Mutating a minibinder against RidA

The starting design is an 86-residue helical minibinder that rests mainly its third and fourth helices against the enamine deaminase RidA. All structures and effects on binding described here are inferred by computation, and none is measured.

Target: MTIPAPRAVESGASEVIHHEGYDEAIVSPFVPAIRTVSGARLVFISGVTGAPVYHDHPHVAEVFDAVPRDIEGQVANLFEHLDLALRAAGARRSDVVNLIRFFTNVEEDQNVVNRVQGEWFGGHIPTSSTVEVKRLATDHRLRLEIQAIAAVPAD

Starting design: MTLREAAEAYLEANRDRFTEDEIESARDIVERMIERGASLDYDPTDLYFMAIAAAQEEGKGKGLDADQVGKLLRIIFRMIEEAKAQ

On binder helix 3, Thr45 and Tyr48 meet the target helix around Asn111, Phe49 and Met50 lie against the target loop carrying Val27 and Pro29, and Gln56 reaches target Gly123. From binder helix 4, Arg74, Phe77 and Glu81 face the target's Arg115 and Glu119. Each mutant is made from the best design so far and compared with it.

1. What do Gly70Ser and Arg78Glu do together? They are expected to enhance affinity, and both are kept. On helix 4, Gly70 only grazes target Glu119 and Gly122, whereas serine hydrogen-bonds to both backbones and rests against Glu119. Binder Arg36 and Leu73 also gain contact with target Ala25 and Glu119, respectively. Position 78 has no lasting contact either way, so serine is the likelier contributor, though it is not tested alone.

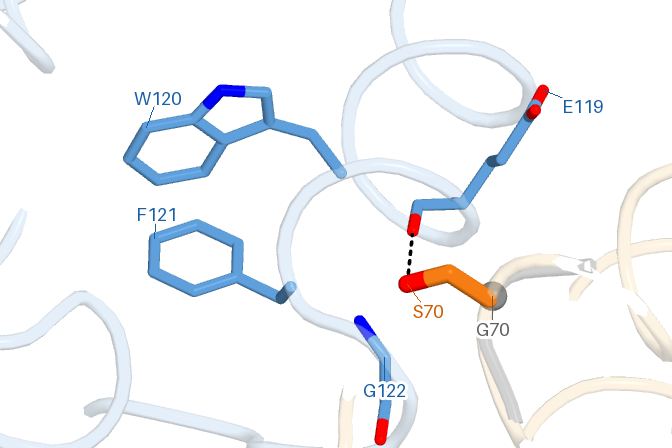
Gly70Ser near target Glu119 and Gly122, with the old side chain gray, the new one orange and target residues blue. The close-ups each come from a single predicted structure, whose polar contacts are dashed; some don't hold up in repeat predictions, and the text doesn't count them.

2. How does Phe77Glu fare? The mutant is far less likely to bind, by the model. The helix 4 ring lies against target Arg115 and Glu119, and with glutamate no reliable bound arrangement emerges. Lost packing and an acid near Glu119 may both matter in this setting.

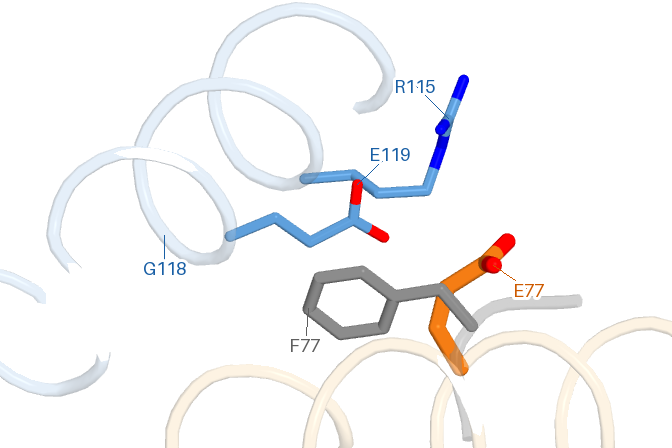
Phe77Glu beside target Arg115, Gly118 and Glu119.

3. What follows from Gln56Arg? Affinity is expected to rise, and the mutation is carried forward. Both residues hydrogen-bond from helix 3 to the backbone of target Gly123, while binder Ile52 loses contact with target Ile125. These contacts do not explain the gain.

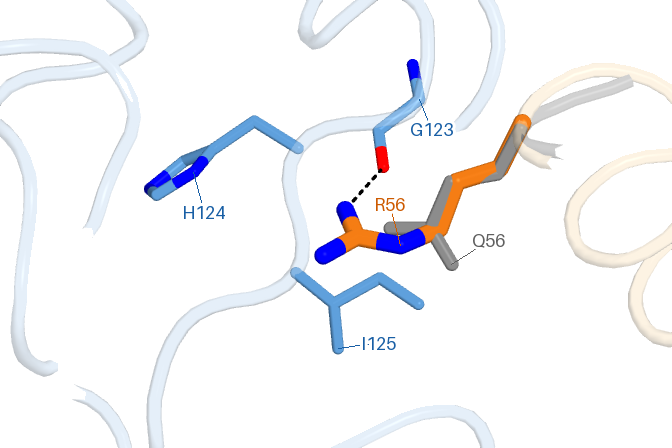
Gln56Arg beside target Gly123, His124 and Ile125.

4. What is the effect of Tyr48Trp? It is expected to reduce affinity sharply. The helix 3 tyrosine sits against target Asn111 and Arg115, and the mutant cannot be placed with confidence. The larger ring may be harder to accommodate.

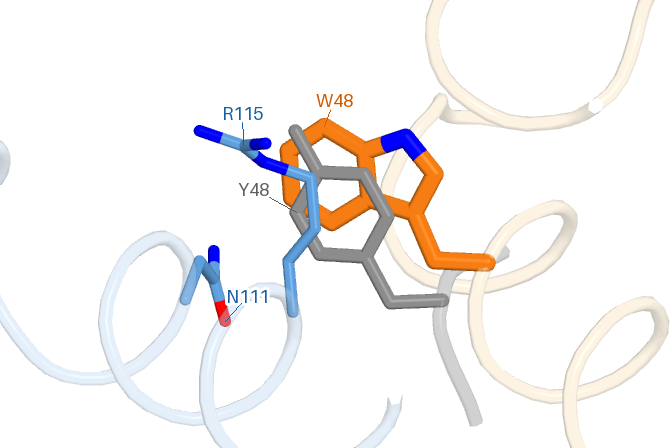
Tyr48Trp beside target Asn111 and Arg115.

5. What about Phe49Ala with Ser70Met? By the model, binding becomes much less likely, with no dependable complex. Alanine removes the ring that meets target Pro29 and Asn114, and methionine replaces a small hydroxyl group suited to the backbone of target Glu119 and Gly122. Either loss could be responsible.

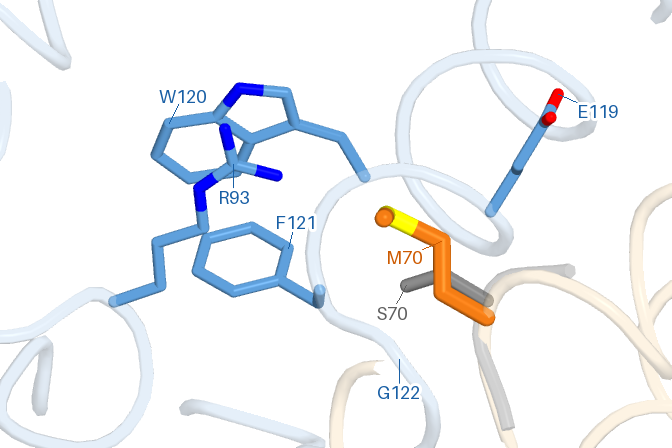
Ser70Met near target Arg93, Glu119 and Gly122.

6. How does helix 4 respond to Arg74Glu and Phe77Leu? A large drop in affinity is expected, and the binder's placement becomes uncertain. Arg74 forms a salt bridge with target Glu119, which glutamate could instead repel. Leucine also lacks the flat face that Phe77 offers target Arg115 and Glu119. The effects cannot be separated.

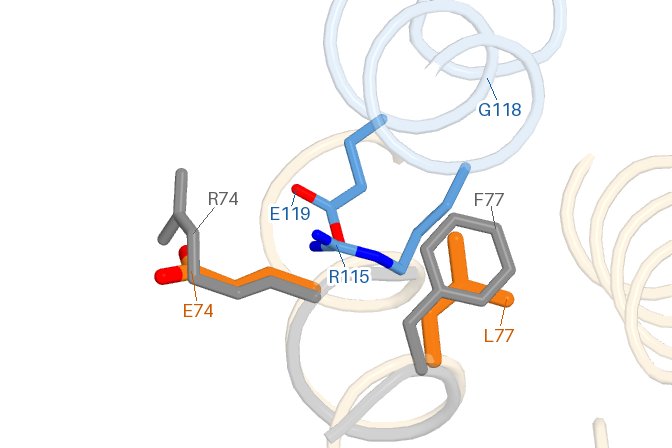
Arg74Glu and Phe77Leu beside target Arg115, Gly118 and Glu119.

7. What does Arg56Leu do? The model makes this mutant far less likely to bind. Arginine's hydrogen bond to target Gly123 disappears, and leucine only brushes that residue and target Ile125. This suggests that the loop's backbone needs a polar partner.

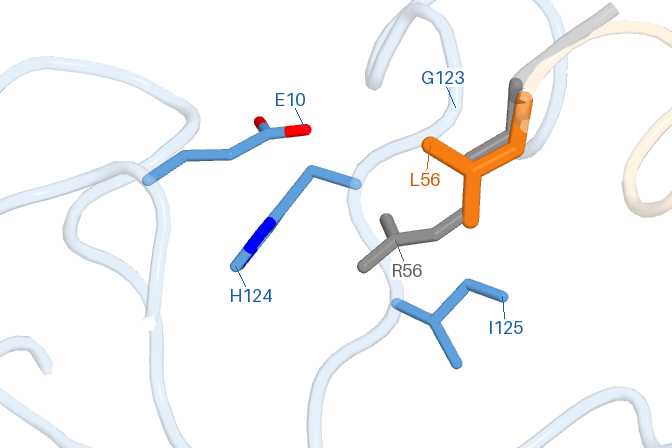
Arg56Leu near target Gly123, His124 and Ile125.

8. What comes of Thr45Ser? It is expected to enhance affinity and joins the best design so far. Serine keeps threonine's hydrogen bonds to target Asn111 and Asn114, including the backbone bond to Asn111, and binder Ala53 now meets target Val27. Dropping a methyl group may let helix 3 settle more comfortably.

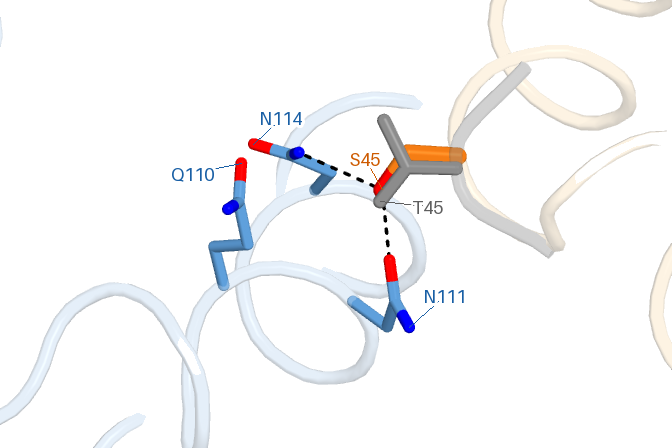
Thr45Ser beside target Gln110, Asn111 and Asn114.

9. How do Phe49Tyr and Phe77Ile fare as a pair? They are expected to reduce affinity greatly, and no convincing complex emerges. Tyrosine adds a hydroxyl to the ring beside target Pro29 and Asn114, while branched isoleucine replaces the ring over target Arg115 and Glu119. Either could disturb the fit.

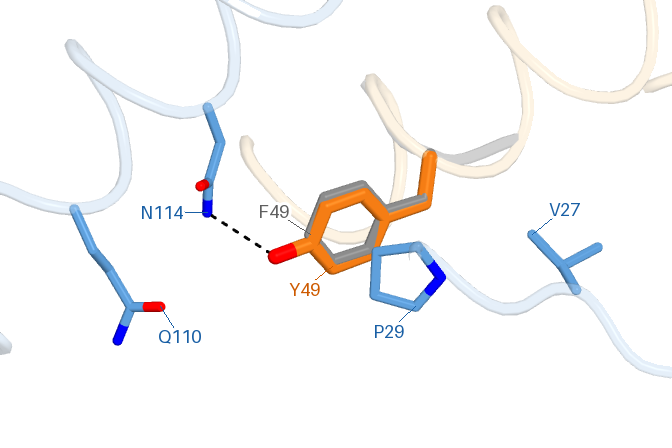
Phe49Tyr near target Val27, Pro29 and Asn114.

10. What happens with Pro44Asp and Phe77Glu? Binding is far less likely, by the model, which finds no settled placement. Acids replace the helix 3 proline touching target Asn111 and the ring against target Arg115 and Glu119. Phe77Glu alone is already costly in mutant 2, so the part played by Pro44Asp is unknown.

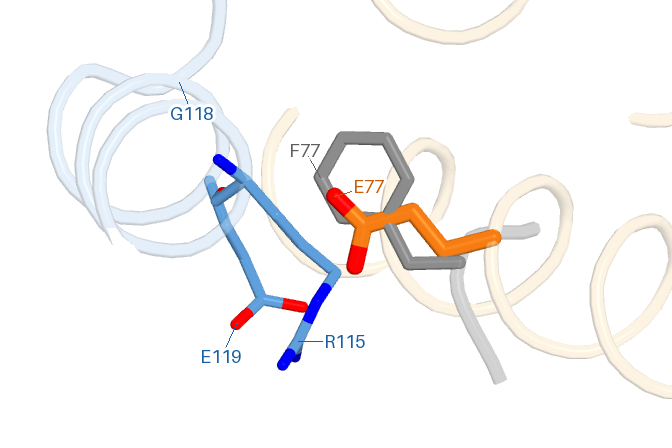
Phe77Glu with target Arg115, Gly118 and Glu119.

11. Where does Phe49Gln lead? Expected affinity falls steeply. Glutamine still meets target Pro29 but gives up the ring's contact with target Asn114. Binder Pro44 and Met50 also lose target Asn111 and Val27, respectively, suggesting that phenylalanine helps seat this stretch of helix 3.

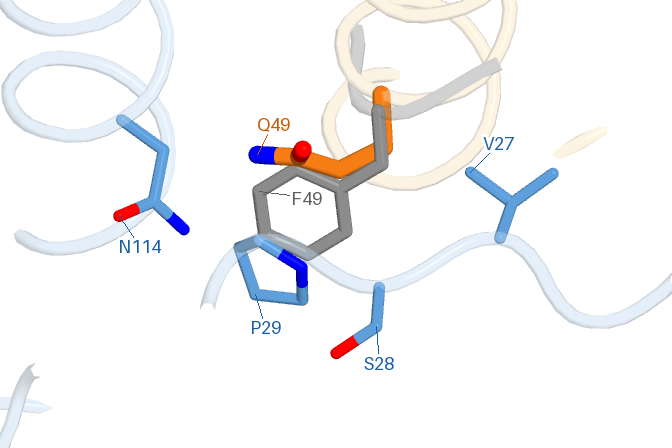
Phe49Gln near target Val27, Pro29 and Asn114.

12. What do Ala66Arg and Glu81Leu bring? This helix 4 mutant is less likely to bind, by the model. Ala66 hardly reaches target Gly122, whereas arginine lies against target Phe121 and Arg93, bringing two positive charges together. Leu81 makes fuller contact with target Arg115 than glutamate does, and binder Arg56 adds packing with target Gly123. Repulsion may outweigh these gains, but neither mutation is isolated.

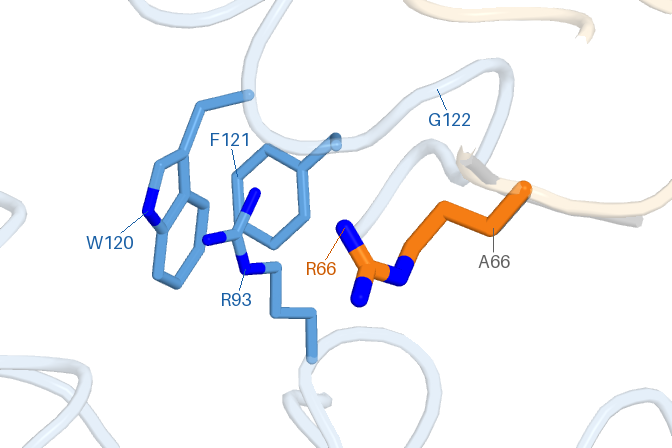
Ala66Arg near target Arg93, Phe121 and Gly122.

13. What if Tyr48Trp comes with Arg56Thr? The pair is expected to reduce affinity. Tryptophan keeps tyrosine's contacts with target Asn114 and Arg115 and trades packing against target Asn111 for a hydrogen bond to its backbone. Threonine preserves the bond to target Gly123. Binder Glu81 gains target Arg115 while binder Met50 loses target Val27, perhaps reflecting a shift that either mutation could cause.

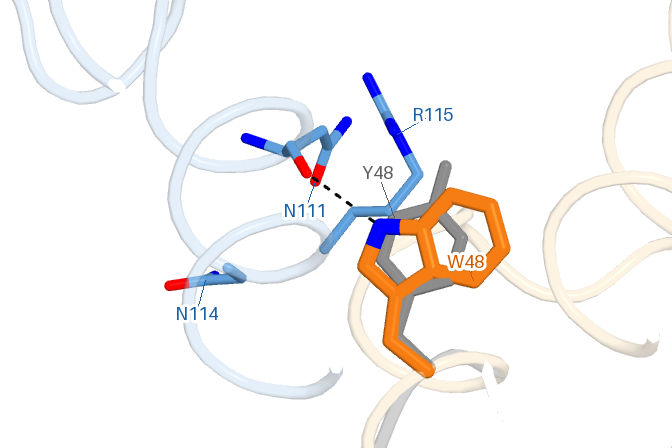
Tyr48Trp beside target Asn111, Asn114 and Arg115.

14. How does the design take Phe49Pro? By the model, it becomes much less likely to bind. Proline touches target Pro29 but no longer Asn114. Binder Ser45 loses hydrogen bonds to target Asn111 and Asn114, and binder Phe77 leaves target Glu119, although binder Glu81 gains target Arg115. Besides removing the aromatic ring, proline may distort helix 3.

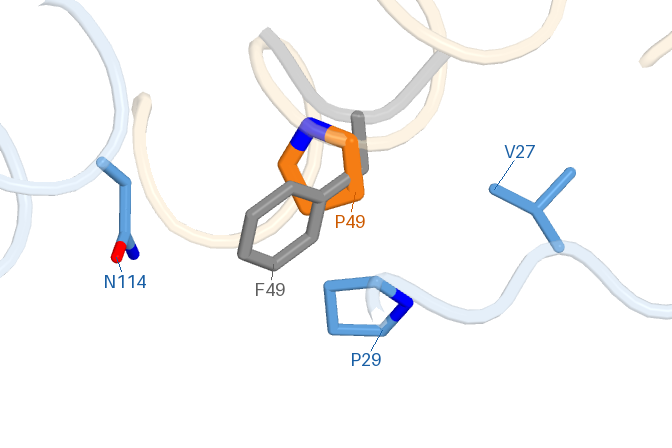
Phe49Pro beside target Val27, Pro29 and Asn114.

15. What results from Arg74Lys with Phe77Asp? Expected affinity is about unchanged, and the pair is not kept. Lysine touches target Glu119 without arginine's salt bridge, and aspartate retains contact with target Arg115 and Glu119 despite the latter's like charge. Binder Ser70 loses its packing there. A new salt bridge from binder Asp67 to target Arg93 may compensate, along with added packing of binder Ser45 and Arg56 against target Asn114 and Gly123.

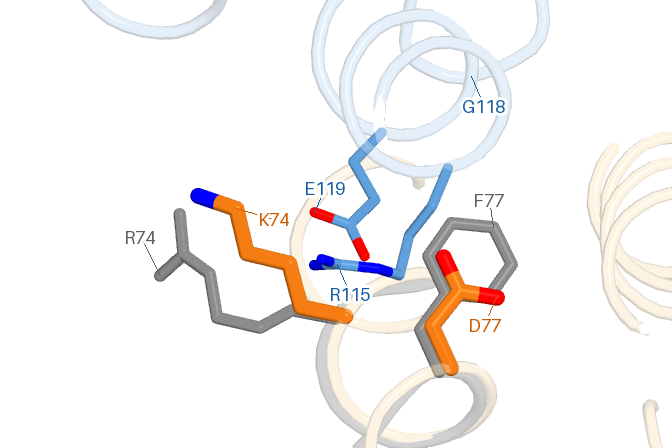
Arg74Lys and Phe77Asp beside target Arg115, Gly118 and Glu119.

16. What does Ser45Asn change? It is expected to reduce affinity substantially. Asparagine still hydrogen-bonds to target Asn111 and Asn114, but the backbone bond to Asn111 is gone, and binder Pro44 and Ala53 lose target Asn111 and Val27. The larger side chain may prop helix 3 away, despite gains elsewhere that include binder Asp67 pairing with target Arg93.

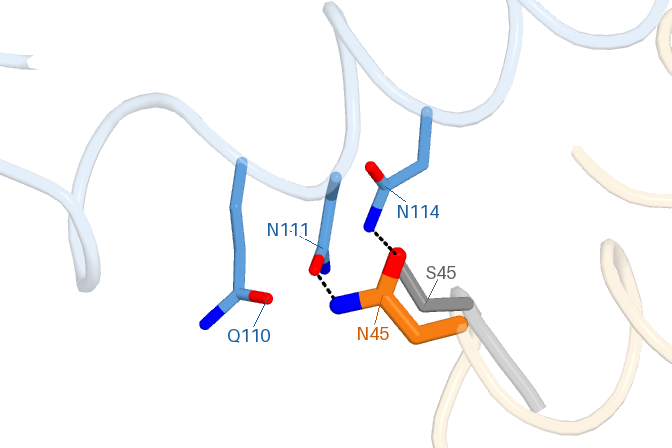
Ser45Asn beside target Gln110, Asn111 and Asn114.

17. How does Phe77Glu behave now that the binder carries Ser45 and Arg56? Binding is again far less likely, by the model. Replacing the ring against target Arg115 and Glu119 leaves no trustworthy complex. The contacts do not establish why this differs so much from aspartate paired with Lys74.

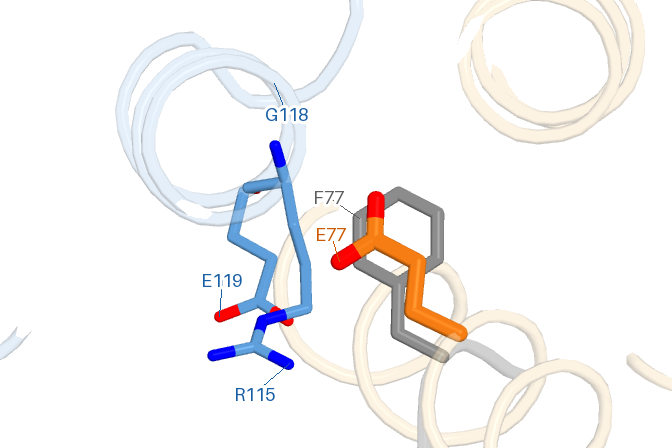
Phe77Glu near target Arg115, Gly118 and Glu119.

18. What about Arg56Gln with Leu73Asn? A large loss of affinity is expected, with no clear bound position. Glutamine undoes an earlier gain beside target Gly123, and asparagine puts a polar group where the helix 4 leucine rests on target Glu119. Both may contribute.

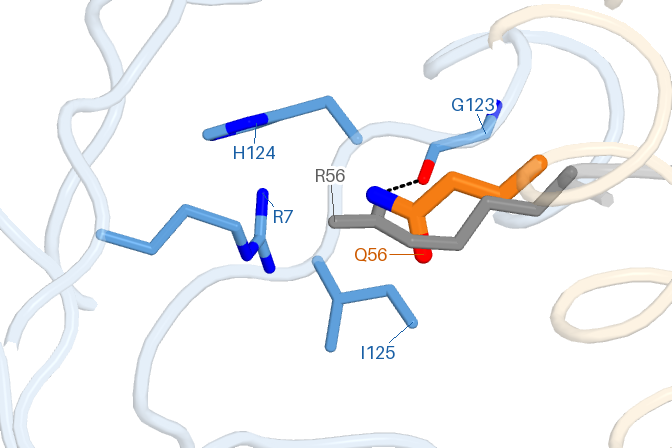
Arg56Gln near target Arg7, Gly123 and Ile125.

The best design overall is mutant 8, which carries Thr45Ser, Gln56Arg, Gly70Ser and Arg78Glu. By the model, it is far more likely to bind than the starting design, and its interface is predicted with confidence.

Final design: MTLREAAEAYLEANRDRFTEDEIESARDIVERMIERGASLDYDPSDLYFMAIAAAREEGKGKGLDADQVSKLLRIIFEMIEEAKAQ

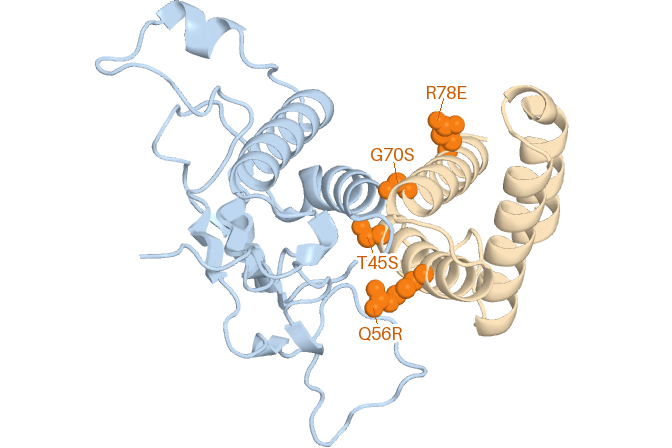
The final complex, with the target pale blue, the binder pale orange and side chains that differ from the start as orange spheres.

On binder helix 3, the predictions favor a small hydroxyl side chain at 45 for target Asn111 and Asn114, tyrosine at 48 along the same target helix, and phenylalanine at 49 spanning target Pro29 and Asn114. Nonpolar residues at 50 and 53 cover target Val27. Position 56 needs a hydrogen-bond donor for the backbone of target Gly123, with arginine the best tried.

On helix 4, they favor serine at 70 for the backbone of target Glu119 and Gly122, with binder Leu73, Arg74 and Phe77 gathered around Glu119. Most of that evidence comes from paired mutations, and Lys74 with Asp77 does about as well. The predictions argue against asparagine at 45, tryptophan at 48, loss of the aromatic ring at 49, leucine at 56 and glutamate at 77, and more tentatively against a positive charge beside target Arg93.